# Substitutions in a nanobody designed against TsaE

The target was the tRNA threonylcarbamoyladenosine biosynthesis protein TsaE from Alphaproteobacteria: MYQLLKKKLDLDQLNILANDIALNSNCGDLLLLKGELGAGKTSFCRFFINSMYEKYSLPKPKIIRSPSFPILINYKIKNFEIFHYDFYRLKNVNELRELNIFENIQKNITLIEWPEIILRYKNITNYYLLNFKIINLKLRQIEIFHNNKAKLQDVYR

The starting nanobody, numbered sequentially along its chain, was: QVQLVETGGGLVQPGGSLKLSCAASGSTVSKSNMGWYRQAPGKQRELVATMYNNGRTKSEDSVKGRFTISRDNAKNTVYLQMNSLKPEDTAVYYCNAQKSLLNPIHYWGQGTQVTVSS

Backbone model:
Amino acid sequence: MYQLLKKKLDLDQLNILANDIALNSNCGDLLLLKGELGAGKTSFCRFFINSMYEKYSLPKPKIIRSPSFPILINYKIKNFEIFHYDFYRLKNVNELRELNIFENIQKNITLIEWPEIILRYKNITNYYLLNFKIINLKLRQIEIFHNNKAKLQDVYR
Amino acid sequence: QVQLVETGGGLVQPGGSLKLSCAASGSTVSKSNMGWYRQAPGKQRELVATMYNNGRTKSEDSVKGRFTISRDNAKNTVYLQMNSLKPEDTAVYYCNAQKSLLNPIHYWGQGTQVTVSS
Repeated sequence: MYQLLKKKLDLDQLNILANDIALNSNCGDLLLLKGELGAGKTSFCRFFINSMYEKYSLPKPKIIRSPSFPILINYKIKNFEIFHYDFYRLKNVNELRELNIFENIQKNITLIEWPEIILRYKNITNYYLLNFKIINLKLRQIEIFHNNKAKLQDVYR
Repeated sequence: QVQLVETGGGLVQPGGSLKLSCAASGSTVSKSNMGWYRQAPGKQRELVATMYNNGRTKSEDSVKGRFTISRDNAKNTVYLQMNSLKPEDTAVYYCNAQKSLLNPIHYWGQGTQVTVSS
């Protein structure tokens, strides 16, 4: 794992961070978001999805909510989708298999909140790992890693 | 190579106004996070105002309502409009560019002196 960022950010800066990542994101990208409840994972996903719609000159969705209950909410962008998962309620690997996540990763962009169960699954490649930590009411600490060395070079370019 | 050149500093009376300019070359201001910082003698450099790459702006609490950051993309230039100047605004003002929050590299100009004399 290669560290891309470790920084304390407010909500406006989290929005900018999500936009920066979205501008560099393509089909096949997987974003794994770890952190406690209220640490900013869903806010990041909301900002990321809105940024992707702007990137493709599309009107933003009217509402982007946490998929904690339905497990998955997807958003159509031209030729691909953004799959926004929340694994908080998943109990075992069989439930994960039923979602067919690995079949769609290469064709789409995938966001996963509470990703611990998928991290134990097989050797995944080409993903971001984002760790969110609450510092205070306004600030969150965000650590970002990527498992592909080439992404580190892209960021510094 | 990225170069930032600040202009527009000077001596001004309290309550006066100045407009600083930061001309950029080697980078595009509309695709970078642009910032104005200041450093008073004996103090640490502090952020004053930011224009993010998505066009959103923020002025810090110490200058909120008085200082406004803006840009002219055709001239590749960022501005800081400073109104209602106070003696505590006296500092060297620096322009800063960062391509993205993920990029740890910051580019700085040479700075321009602003002096608010009582």

The site comprised a target helix carrying Asp12, Gln13, Ile16, Leu17, Asp20 and Ile21, the neighboring N-terminal strand and the C-terminal tail. The nanobody's CDR3 met a hydrophobic patch there, while CDR2 reached the acidic Asp10 and Asp12. All complexes were modeled, so every structure and binding outcome is a prediction rather than a measurement. Each mutant was compared with the parent sequence, the best design up to that point.

## The loops around the target helix

Leu101Ser in CDR3 was predicted to be deleterious. The leucine had packed against target Ile16 and Leu17, with its backbone hydrogen-bonded to Asp20. The mutant could not be placed reliably, probably because serine was too small and polar to cover that surface.

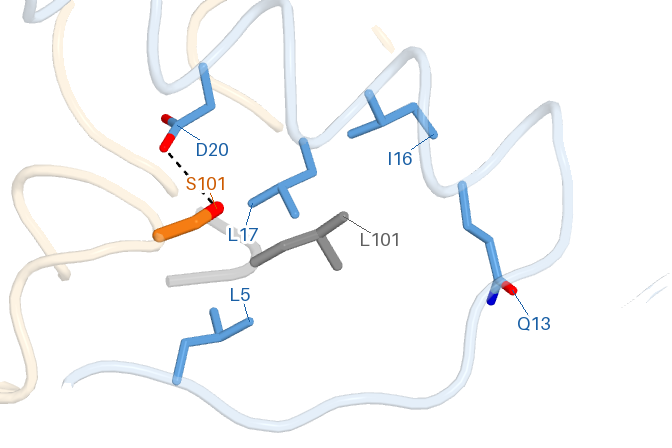
Leu101Ser near target Ile16, Leu17 and Asp20, with the old side chain gray, the new one orange and target residues blue. Throughout, dashed lines are the polar contacts of just the one model drawn; the description keeps to bonds found in a majority of the models.

Tyr52Gln with Leu102Thr greatly reduced predicted binding. Tyr52 in CDR2 had rested on target Ile16, and Leu102 in CDR3 among target Leu5, Leu17, Ile21 and Val155. Both substitutions gave up nonpolar surface, but their effects could not be separated, and no dependable pose emerged.

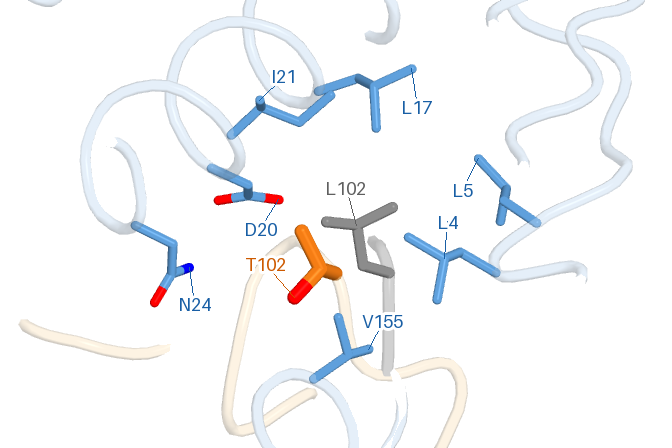
Leu102Thr, laid onto the earlier pose, near target Leu5, Leu17, Ile21 and Val155.

Ser32Tyr in CDR1 was predicted to be neutral and was not kept. Neither side chain touched the target consistently.

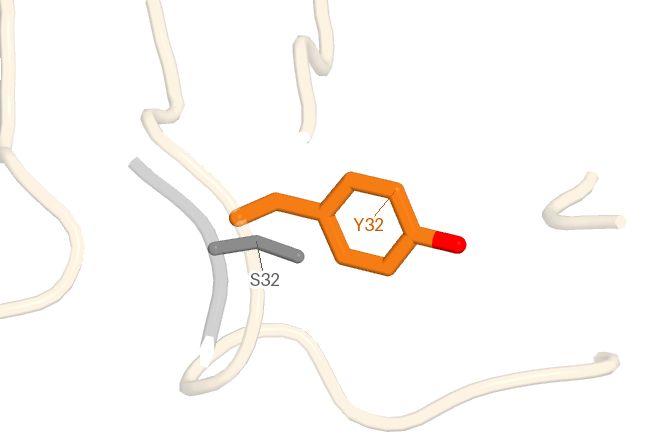
Ser32Tyr, with no target residue close enough to draw.

Combining Ser100Asp and Asn103Phe in CDR3 gave a much poorer predicted binder, with an uncertain pose. Ser100 had lain against target Asp20, which a new carboxylate might repel. Asn103 had only grazed the target's tail, where a ring might not fit. Either could have been responsible.

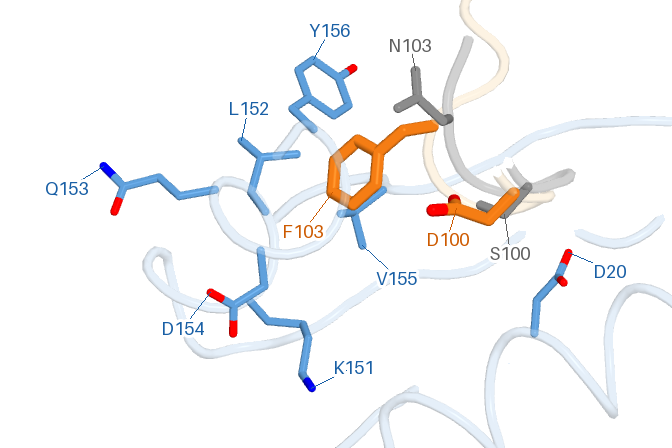
Ser100Asp and Asn103Phe, laid onto the earlier pose, near target Asp20, Val155 and Tyr156.

The Tyr52Leu and Asn53Thr mutant was predicted to bind more weakly. It replaced both the ring on target Ile16 and the CDR2 amide that had hydrogen-bonded to target Asn19 and Asp20. Without a trustworthy pose, neither change could be singled out.

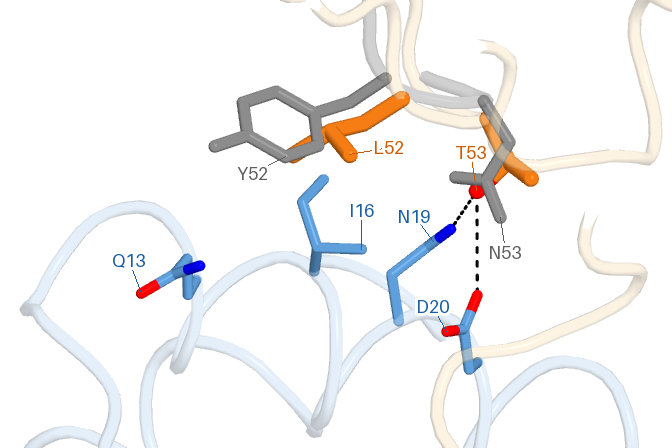
Tyr52Leu and Asn53Thr near target Gln13, Ile16, Asn19 and Asp20.

Leu102Trp was predicted to be strongly deleterious, and its placement was unresolved. Tryptophan is hydrophobic too, so the likely problem was fit: the hollow between the target's Leu5, Leu17 and Ile21 may have been too tight for an indole.

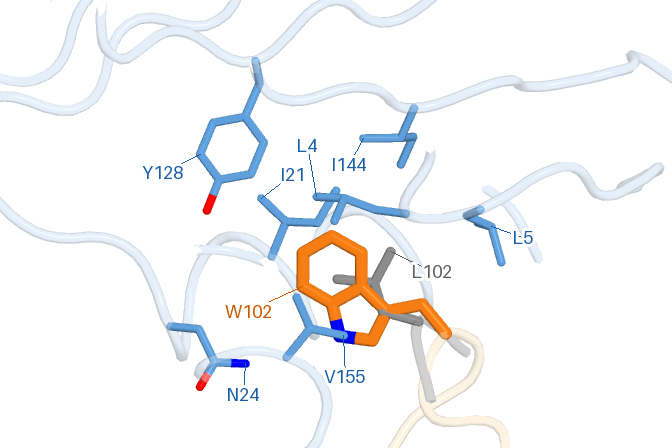
Leu102Trp near target Leu5, Ile21 and Val155.

## The interface rim and the target's tail

Predicted binding fell sharply with Asn53Ser and Pro104Asp, and the model gave no reliable complex. Serine shortened the side chain that had reached target Asn19 and Asp20. Aspartate put a negative charge where the CDR3 proline had packed on target Tyr156. Their separate costs were unknown.

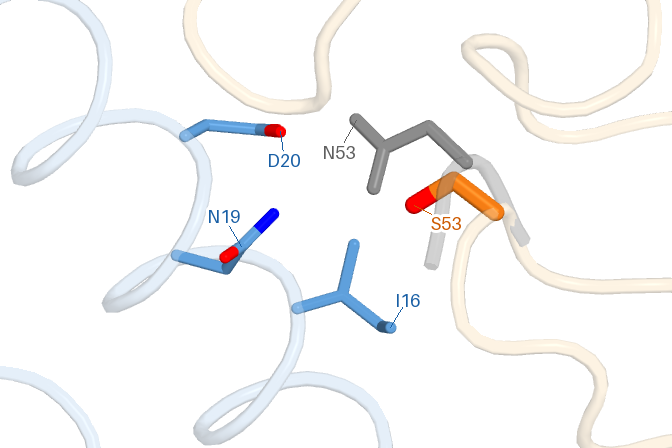
Asn53Ser near target Ile16, Asn19 and Asp20.

Asn103Trp alone was predicted to bind far more weakly, with no clear pose. The asparagine had only brushed target Val155, Tyr156 and Arg157. Together with the phenylalanine mutant, this suggested that light contact did not mean room for a large ring.

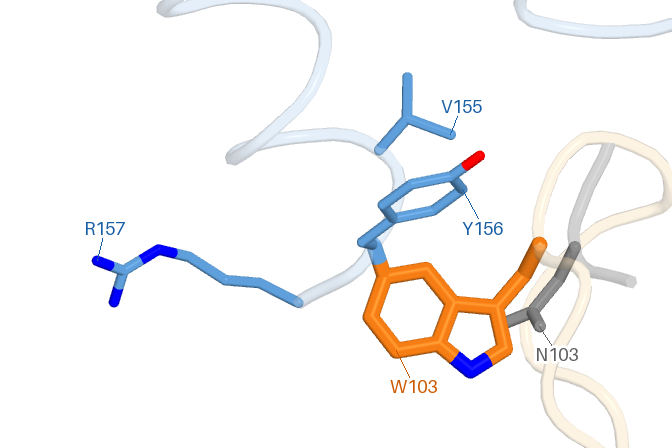
Asn103Trp near target Val155, Tyr156 and Arg157.

Lys99Tyr in CDR3 made a poorer predicted binder. The lysine had made only glancing contact with target Arg157 and the mutant's pose was uncertain, so the contacts did not explain the loss.

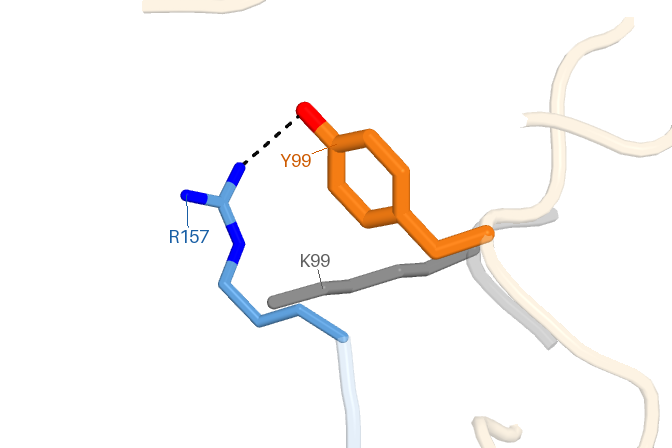
Lys99Tyr near target Arg157.

Pro104Leu greatly reduced predicted binding. Leucine could in principle have replaced proline's packing on target Tyr156, yet no convincing pose formed. Its branched shape may have fitted poorly, or the loop may have shifted.

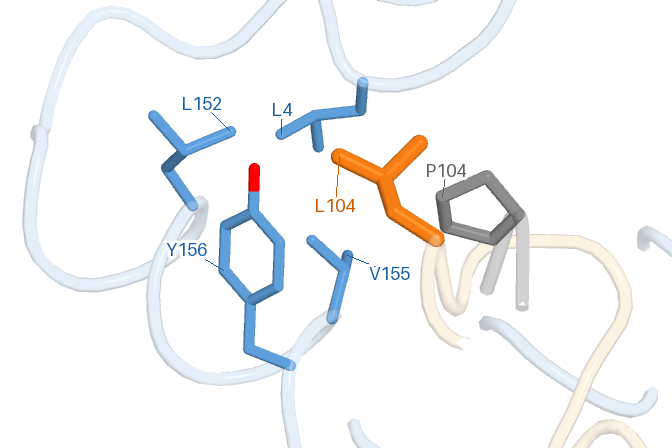
Pro104Leu near target Leu4, Leu152, Val155 and Tyr156.

With Asn53Gly, predicted binding was essentially unchanged, and the parent sequence stayed. Glycine lost the hydrogen bonds to target Asn19 and Asp20, so these apparently contributed little, as is common when water competes for polar groups. This hinted that the partner substitutions had caused the losses in the earlier position 53 mutants.

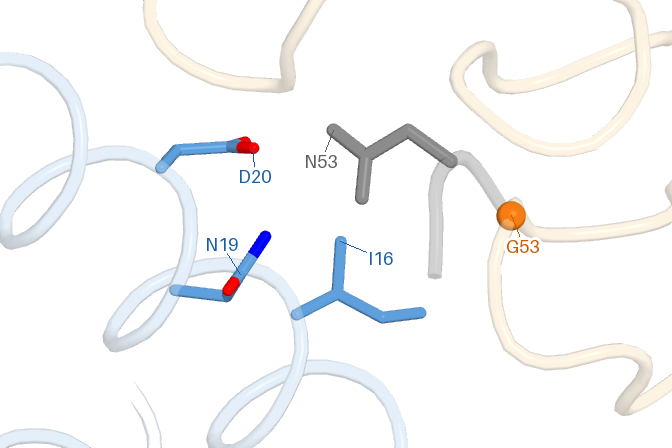
Asn53Gly near target Ile16, Asn19 and Asp20.

## The acidic patch and the N-terminal strand

Arg56Tyr with Pro104Lys was predicted to be beneficial and became the parent sequence. In CDR2, Arg56 had formed a salt bridge with target Asp12, whereas tyrosine packed on Asp12 and hydrogen-bonded to Asp10. Lys104 exchanged proline's contact with target Tyr156 for packing on Leu4 and a hydrogen bond to the Gln3 backbone. The binder's Leu102 gained target Leu4 and lost Val155, and its Asn53 released Asp20. Neither substitution could be credited alone, but proline was evidently not essential at 104.

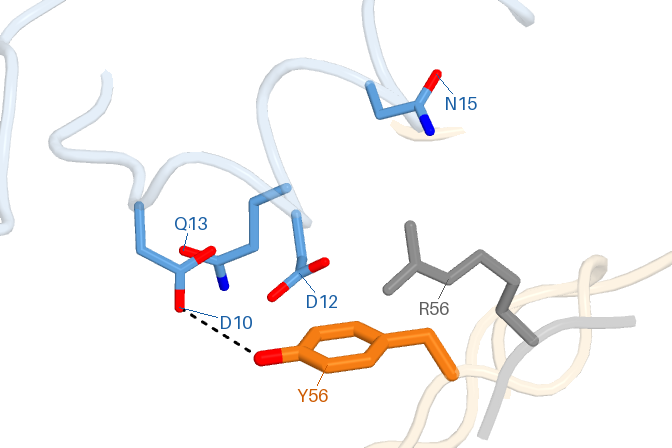
Arg56Tyr near target Asp10, Asp12 and Gln13.

Tyr56Asp reduced predicted binding. Aspartate made no lasting contact, plausibly because it was short and repelled by target Asp10 and Asp12. The binder's Lys104 also moved from target Gln3 toward Val155 and Tyr156, and its Leu102 lost Leu4.

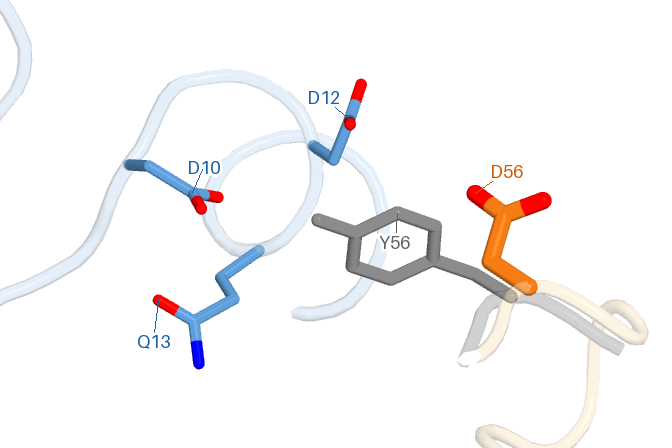
Tyr56Asp near target Asp10, Asp12 and Gln13.

Lys58Arg in CDR2, though conservative, was predicted to be deleterious. Arginine kept the salt bridge to target Asp10 and added packing on Gln13, and the binder's Asn53 regained Asp20. However, Tyr52 lost its packing on target Gln13, while Tyr56 and Lys104 lost their hydrogen bonds to target Asp10 and Gln3. The larger guanidinium group may have crowded the neighboring tyrosines.

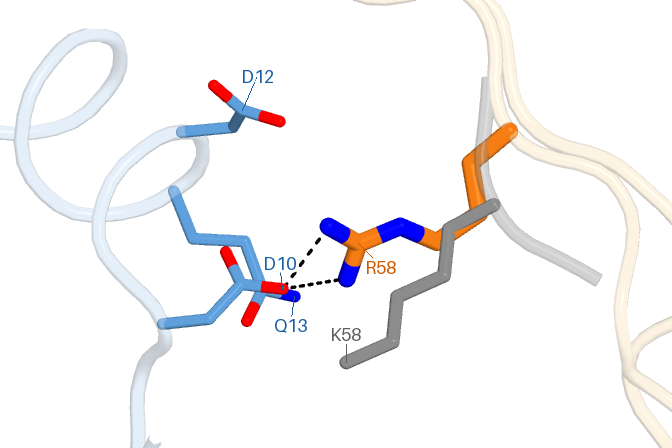
Lys58Arg near target Asp10, Asp12 and Gln13.

## CDR1, the tail and the helix face

Ser32Tyr, tried on the new parent sequence, improved predicted binding and was carried forward. Position 32 still made no consistent contact. Elsewhere, Lys58 gained a hydrogen bond to target Gln13, and Lys104 lost its bond to target Gln3. Any effect was presumably indirect, and the earlier neutral result suggested that it depended on the surrounding sequence.

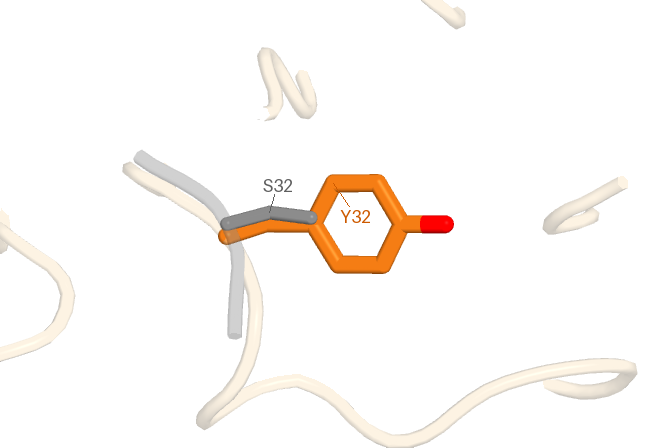
Ser32Tyr, with no target residue within drawing range.

The Asn103Ser mutant was predicted to bind more tightly and became the parent sequence. Where asparagine had skimmed target Tyr156 and Arg157, serine hydrogen-bonded to the Arg157 backbone. The binder's Lys104 added a backbone-to-backbone hydrogen bond with that residue, and its Ile105 packed against it. A small side chain probably let CDR3 lie closer to the tail, consistent with the losses in mutants bearing rings here.

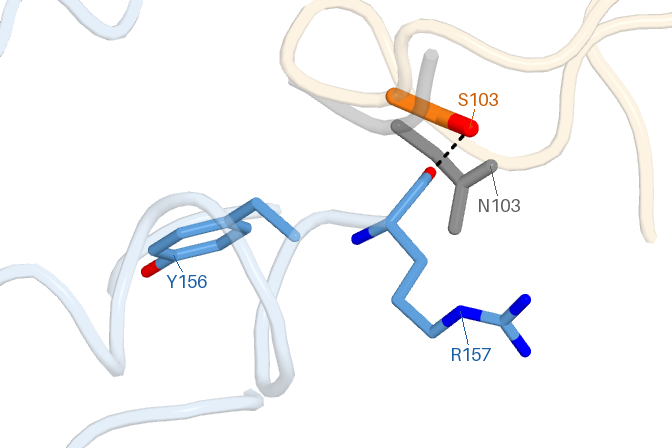
Asn103Ser near target Tyr156 and Arg157.

Tyr52Val gave a far poorer predicted binder. Tyrosine had packed on target Gln13 and Ile16 and hydrogen-bonded to Gln13, whereas valine reached only Ile16. The pose shifted: the binder's Tyr56 left target Asp10 and Asp12 for Ile16, which its Asn54 no longer touched. New hydrogen bonds from Asn33 and Ser100 to target Asp20 did not compensate. The ring seemed to hold CDR2 in register, in keeping with the glutamine and leucine mutants.

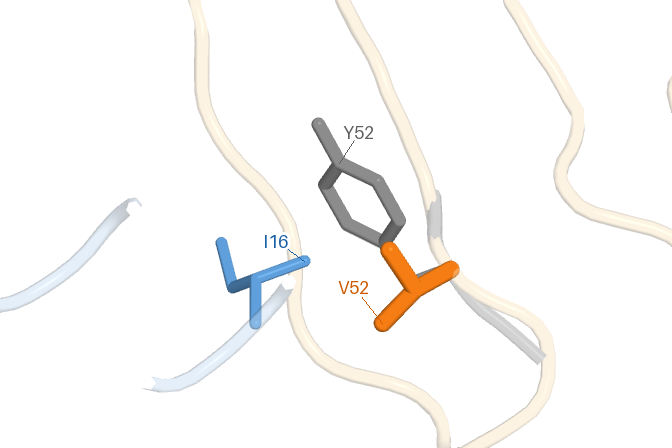
Tyr52Val near target Ile16, with the old binder laid onto the new pose.

## What the TsaE site favored

The best design carried Ser32Tyr, Arg56Tyr, Asn103Ser and Pro104Lys. It was a far better predicted binder than the starting nanobody, with a confidently modeled interface.

Its sequence was: QVQLVETGGGLVQPGGSLKLSCAASGSTVSKYNMGWYRQAPGKQRELVATMYNNGYTKSEDSVKGRFTISRDNAKNTVYLQMNSLKPEDTAVYYCNAQKSLLSKIHYWGQGTQVTVSS

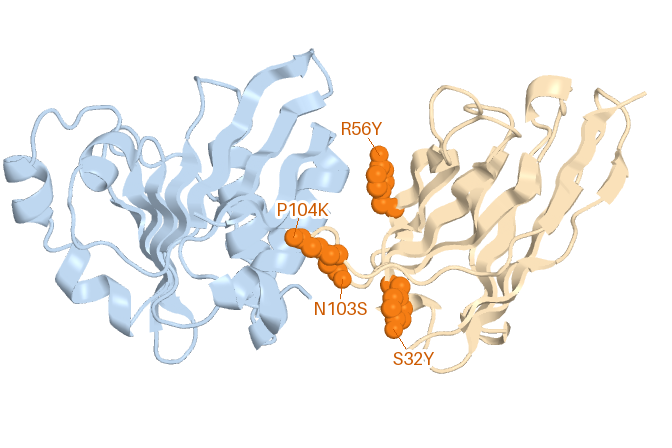
The final complex, with the target pale blue, the binder pale orange and side chains that differ from the start as orange spheres.

The predictions favored leucines at binder positions 101 and 102, covering the target's Ile16, Leu17, Ile21 and adjacent strand. In CDR2 they favored Tyr52 on target Gln13 and Ile16, with Tyr56 and Lys58 engaging the patch around target Asp10. Beside the tail they favored a small polar residue at 103, with Lys104 and Ile105 also meeting target Arg157, although lysine was introduced only alongside Tyr56. The side chain of Asn53 appeared dispensable, and Tyr32 helped only in the later background.

The predictions disfavored serine at 101, tryptophan at 102 or 103, leucine at 104, tyrosine at 99, arginine at 58 and loss of the ring at 52. They also argued against placing acidic side chains opposite the target's aspartates, most clearly at binder position 56.